# Fitting a minibinder to a phage head-tail adaptor

The starting design is a 91-residue minibinder that lays four strands and a loop against its target, a phage head-tail adaptor. All structures and binding effects described here are computed, not measured.

Target: MPFYKQGITDIPTYNDGKFRLFEICQTKTTNVIDYLKDTGKDIWFEELSISDRLKFEAEDRKKKITYKIRIPQIKEITSLNVVKIGNIYHKVYNTYHFTNKNGYKQTDLTLELYPRARLEEEINDKN

Starting design: SNLVRFRISVNKSLEEIKKAMKKIIDKIKKKFKKLTLKEIAKLLRKEIKKELKEDGKTKIVVEVRRDPDDPNKVDIEVFLDDGSLLFAWSN

Modelled complex:
Amino acid sequence: MPFYKQGITDIPTYNDGKFRLFEICQTKTTNVIDYLKDTGKDIWFEELSISDRLKFEAEDRKKKITYKIRIPQIKEITSLNVVKIGNIYHKVYNTYHFTNKNGYKQTDLTLELYPRARLEEEINDKN
Amino acid sequence: SNLVRFRISVNKSLEEIKKAMKKIIDKIKKKFKKLTLKEIAKLLRKEIKKELKEDGKTKIVVEVRRDPDDPNKVDIEVFLDDGSLLFAWSN
Repeated sequence: MPFYKQGITDIPTYNDGKFRLFEICQTKTTNVIDYLKDTGKDIWFEELSISDRLKFEAEDRKKKITYKIRIPQIKEITSLNVVKIGNIYHKVYNTYHFTNKNGYKQTDLTLELYPRARLEEEINDKN
Repeated sequence: SNLVRFRISVNKSLEEIKKAMKKIIDKIKKKFKKLTLKEIAKLLRKEIKKELKEDGKTKIVVEVRRDPDDPNKVDIEVFLDDGSLLFAWSN
């Protein structure tokens, strides 16, 4: 078996795009409204294939899966997060945290369309 | 390419590394539009050595990226040696 050196060339490269990370927050009023708080973080990702099975399962639940992506592991990302890719907002549908074959920690995110995005700075203008 | 990457070992806690990265970037970010990615990476490495002392216990990887469509957009990411993300910054 050949000898492998773990060096800088073995580190995963995330070059397919980047997203802006948001957090879903709620107003404290009697009419609770969800809004997005910008975390200020851009994260680069690798784009992955979406299986037909995943699409069918999500469509049965009236969810539209938009992307499956791979990023450096970030355990803080949950289904309470939204990511902006280009001009489109996507809610985190599923997370999968794992270690790859070379020992690097990664996270796979499955994303769904989030059409009703309301930003934190828009809340007072609409009420 | 639109990515430059380097590895460095420092003797600081993870929280100290995050604070130092923010401090360093705030100090040098106005120079980024005048510099190549390789020059930004060299400057970052120099400032990290100065602030955090290169001492071998905590291994990090620093990646610097420039948006190919906007030369003023620079992204800096810091990873632990297990590949998990420690710090991210973008202008």

The binder's first strand reaches target Ile8 and Ile11 through Arg5, while Arg65 on its second strand hydrogen-bonds to target Tyr14 and Asn15. Its third strand faces target Lys18, Trp44 and Pro72, the following loop meets target Ile74 and Lys105, and its fourth strand touches target Asp42.

## The loops and the first strand

Trial 1: What does D55G do in a binder loop?

Result: D55G is expected to help and becomes the running best. Neither aspartate nor glycine holds a lasting target contact here, so the effect is probably indirect. Elsewhere, binder Arg5 and Arg7 gain salt bridges to target Asp10, while Arg5 lets go of target Ile8.

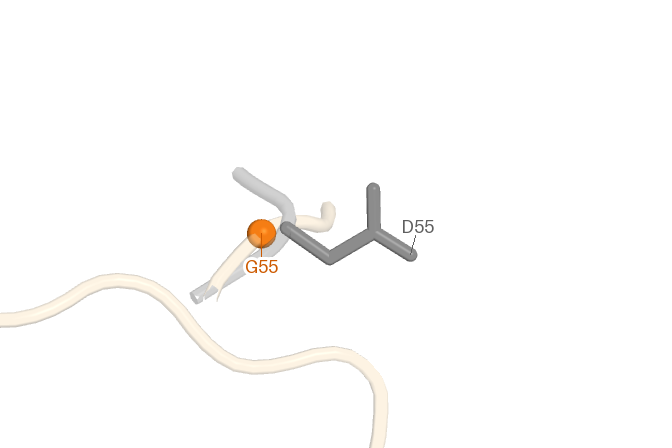
D55G, with the old side chain gray and the new residue orange; target residues, blue in close-ups, are too distant to appear. In every panel, a dashed line is a polar contact in that particular model; the discussion ignores those that don't recur across predictions.

Trial 2: What happens when L85F puts an aromatic ring in the loop after the third strand?

Result: L85F is predicted to boost binding and is kept. Like leucine, phenylalanine rests on target Pro72 and Ile74 and shares a backbone hydrogen bond with Gln73. It also reaches target Ile43, suggesting that the ring covers this hydrophobic patch more fully. The salt bridges to target Asp10 disappear.

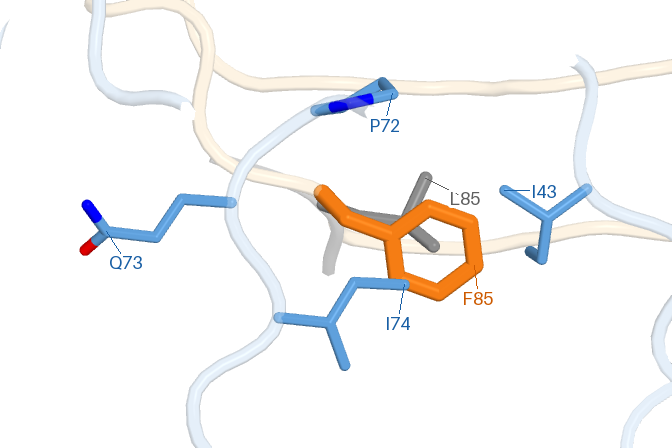
L85F beside target Ile43, Pro72, Gln73 and Ile74.

Trial 3: How does R7M fare on the first strand?

Result: R7M comes out about level in the prediction and is not kept. Arginine only grazes the target, whereas methionine lies against target Ile8, a nonpolar contact that brings no clear advantage.

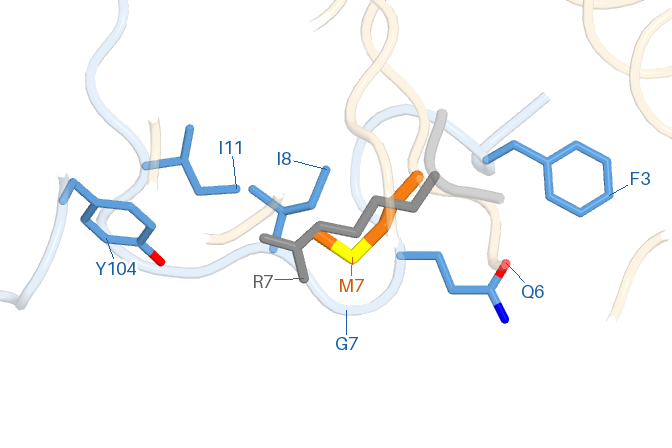
R7M near target Gly7, Ile8, Ile11 and Tyr104.

Trial 4: What follows from pairing R5D on the first strand with D81N in a loop?

Result: Together, R5D and D81N are expected to hurt greatly. Binder Arg5 lies against target Ile11 and hydrogen-bonds to Thr13 and the Pro12 backbone; the short aspartate keeps none of this. Binder residue 81 just brushes target Tyr104 either way. Losing arginine is the likelier cause, though neither mutation is tested alone.

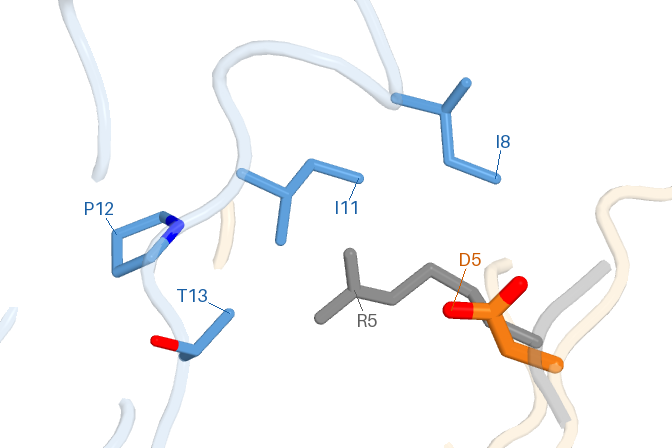
R5D beside target Ile8, Ile11, Pro12 and Thr13.

Trial 5: What if G83S adds a small polar side chain to the loop?

Result: G83S comes out behind in the prediction. Glycine hardly engages the target, while serine touches target Tyr104 and hydrogen-bonds to Tyr14 and the Lys105 backbone. These added contacts do not explain the setback; the loop may need glycine's backbone freedom.

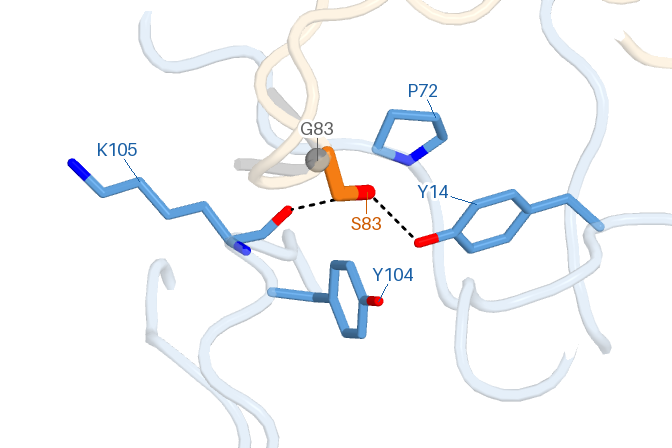
G83S among target Tyr14, Pro72, Tyr104 and Lys105.

## Around the target's Lys18, Trp44 and Pro72

Trial 6: What does D75V do on the third strand?

Result: D75V is predicted to diminish binding sharply. Binder Asp75 forms a salt bridge with target Lys18 and a hydrogen bond with Trp44, and valine can make neither. Those bonds seem to outweigh any repulsion from the nearby target Asp42.

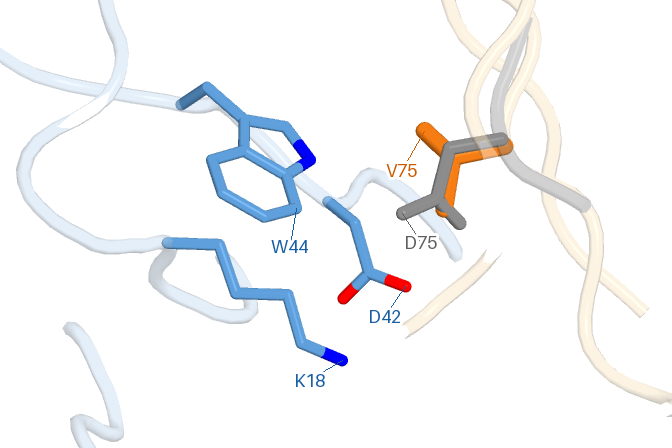
D75V facing target Lys18, Asp42 and Trp44.

Trial 7: How does the loop respond to D82M?

Result: D82M is expected to hurt. Binder Asp82 holds target Lys105 through a salt bridge, a backbone hydrogen bond and close packing. Methionine settles against target Gly103 and Tyr104 instead, apparently a poor exchange for that pairing.

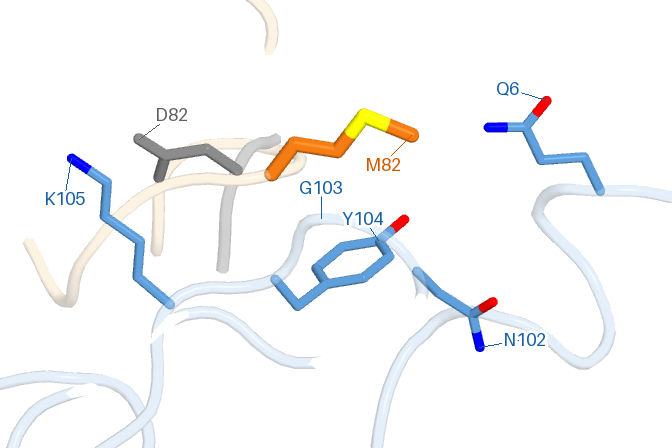
D82M near target Gly103, Tyr104 and Lys105.

Trial 8: What about D67Y, in the loop before the third strand?

Result: D67Y comes out far behind in the prediction. Binder Asp67 only skims target Lys18. The tyrosine variant cannot be placed reliably on the target, so its contacts and the cause of the drop remain uncertain.

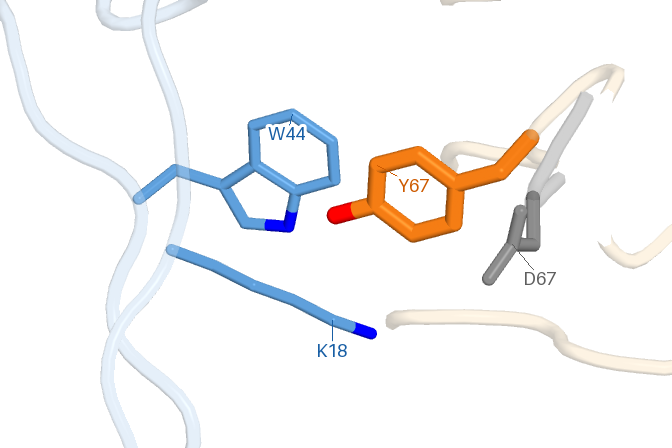
D67Y overlaid on the earlier design's pose, near target Lys18 and Trp44.

Trial 9: What happens when E77M removes a charge from the third strand?

Result: E77M is predicted to boost binding and joins the running best. Glutamate touches target Trp44 and hydrogen-bonds to its backbone. Methionine gives up that bond but lies against both Trp44 and target Pro72, suggesting that a flexible nonpolar chain suits these rings. The gain comes despite binder Arg5 losing its bond to target Thr13, and binder Asp82 its salt bridge.

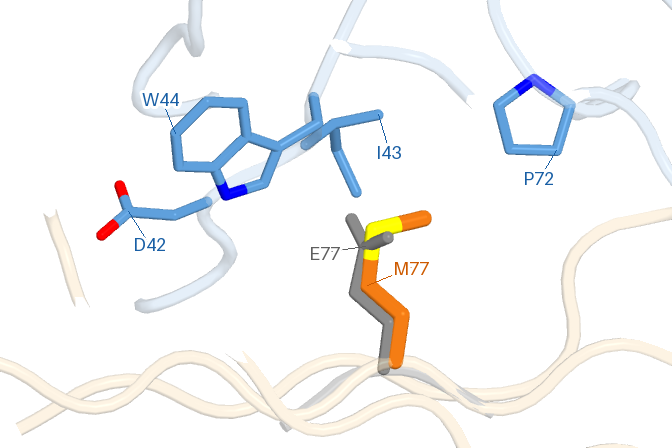
E77M beside target Asp42, Ile43, Trp44 and Pro72.

Trial 10: How do R5K on the first strand and F85Q in the loop fare together?

Result: R5K with F85Q is expected to hurt badly. Lysine touches target Ile8 and keeps arginine's hydrogen bond to the Ile11 backbone, but loses those to Tyr4 and Pro12. Of phenylalanine's contacts with target Lys41, Ile43, Pro72, Gln73 and Ile74, glutamine retains only Pro72. Fewer hydrogen bonds, an uncovered hydrophobic patch or both could be responsible.

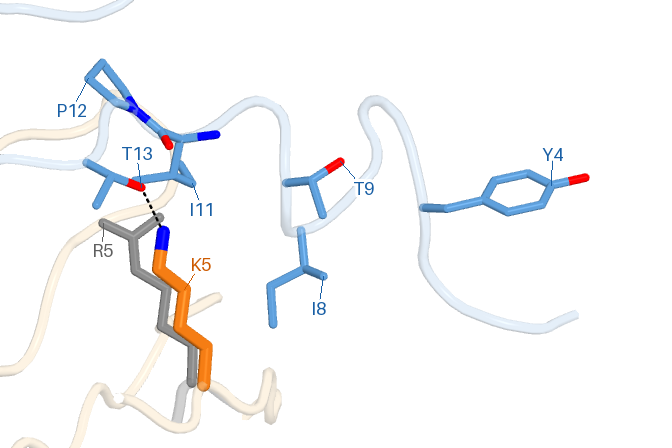
R5K near target Tyr4, Ile8, Ile11 and Pro12.

Trial 11: What does D75V do now that binder Met77 sits nearby?

Result: D75V again comes out behind in the prediction. The salt bridge to target Lys18 and hydrogen bond to Trp44 vanish, and valine scarcely reaches Trp44. Binder Met77 also slips off target Pro72. A nonpolar neighbour does not appear to make the aspartate dispensable.

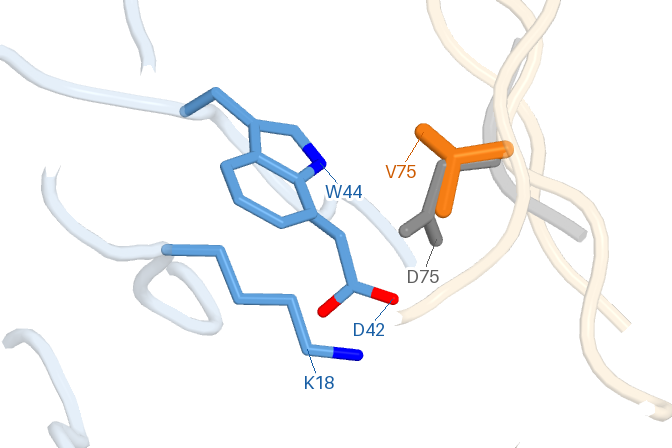
D75V with target Lys18, Asp42 and Trp44.

## The third and fourth strands and the loop between them

Trial 12: What comes of F79L on the third strand with A88S on the fourth?

Result: F79L and A88S come out ahead in the prediction, and both are carried forward. Leucine keeps phenylalanine's contact with target Pro72 but not Ile11. Where alanine made little contact, serine's hydroxyl bonds to the backbone of target Asp42. Binder Leu3 now meets target Thr13, and binder Arg5 and Arg7 engage target Ile8, while binder Asp75 and Met77 each lose an interaction with target Trp44. Neither mutation can be credited alone.

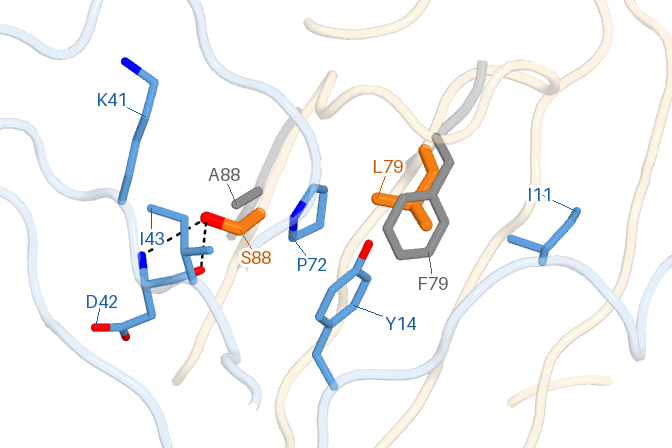
F79L and A88S near target Ile11, Asp42, Ile43 and Pro72.

Trial 13: What if S84N in the loop accompanies the reversal S88A?

Result: The S84N and S88A pair is predicted to diminish binding steeply. Asparagine leans on target Lys105, which binder Ser84 only brushes, while alanine loses the bond to the backbone of target Asp42. This fits a useful role for the binder's Ser88 hydroxyl, although S84N may share the blame.

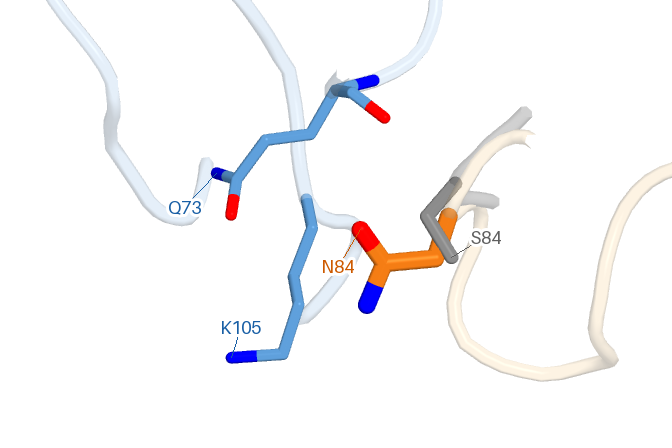
S84N beside target Gln73 and Lys105.

Trial 14: What does restoring the loop's leucine with F85L do?

Result: F85L is expected to hurt. Leucine keeps target Ile74 and the backbone bond to Gln73, but loses Lys41, Ile43 and Pro72. As in trial 2, the ring's broader reach seems to matter.

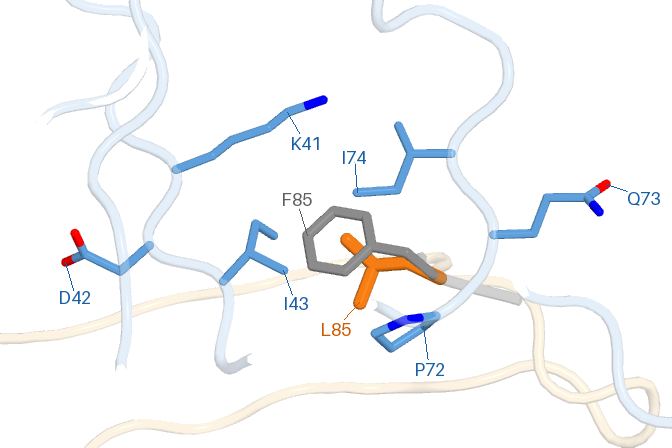
F85L among target Lys41, Ile43, Pro72, Gln73 and Ile74.

Trial 15: How do R45M in the second helix and S88N on the fourth strand fare?

Result: R45M with S88N comes out behind in the prediction. Binder residue 45 has no lasting target contact in either form. Asparagine preserves serine's bond to the backbone of target Asp42 and adds packing against Lys41 and Asp42, but binder Leu3 leaves target Thr13 and binder Met77 leaves target Ile43. The bulkier amide may shift the binder, though a helix effect cannot be excluded.

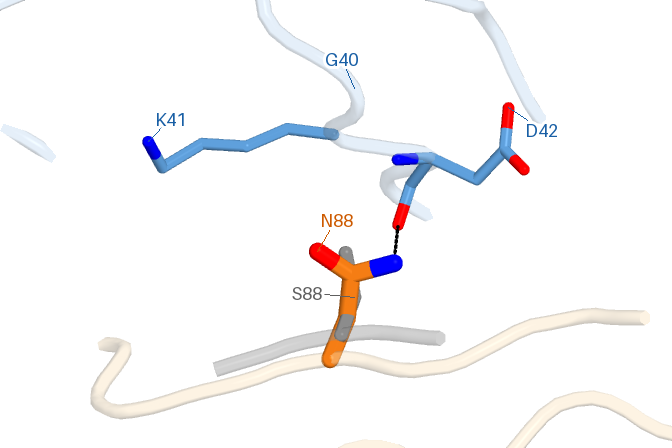
S88N beside target Gly40, Lys41 and Asp42.

Trial 16: What happens when D82K reverses a charge in the loop?

Result: D82K is predicted to diminish binding. In the running best, binder Asp82 again forms its salt bridge with target Lys105. Lysine keeps only the backbone hydrogen bond and puts two positive charges near each other. Together with D82M, this suggests that the site prefers an acid.

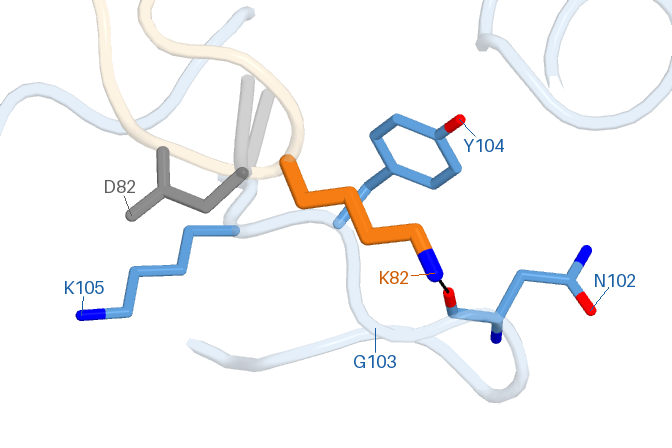
D82K near target Gly103, Tyr104 and Lys105.

## The whole interface

The overall best design comes from trial 12 and carries D55G, E77M, F79L, L85F and A88S. It comes out far ahead of the start in the prediction, and its interface is modelled with confidence.

Final design: SNLVRFRISVNKSLEEIKKAMKKIIDKIKKKFKKLTLKEIAKLLRKEIKKELKEGGKTKIVVEVRRDPDDPNKVDIMVLLDDGSFLFSWSN

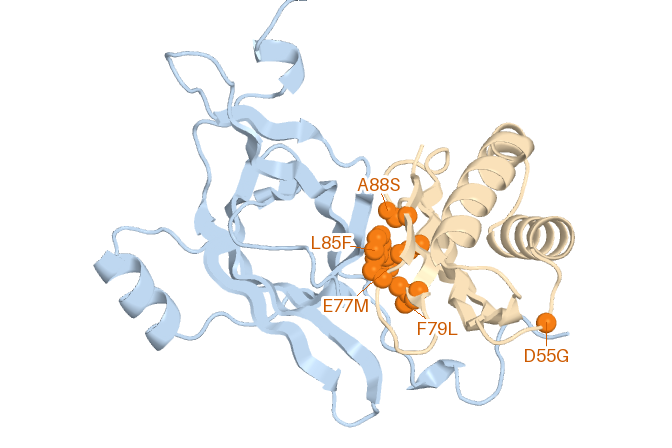
The final complex, with the target pale blue, the binder pale orange and the mutated side chains as orange spheres.

What does this target want from a binder? The predictions favor a nonpolar centre over target Ile43, Pro72 and Ile74, supplied by the binder's aromatic Phe85, flexible Met77 and Leu79. Around it, they favor acids facing lysines: binder Asp75 opposite target Lys18, and binder Asp82 opposite target Lys105.

Hydrogen bonds to the target's backbone complete the modelled interface, through the binder's long Arg5 and Arg65 and small Ser88. The evidence is weaker here, since positions 5 and 88 change only in paired mutations and Arg65 is never varied.

On the binder, the predictions argue against removing either acid, shrinking Phe85, putting serine at 83 or placing tyrosine at 67. Extra contacts alone do not ensure better predicted binding.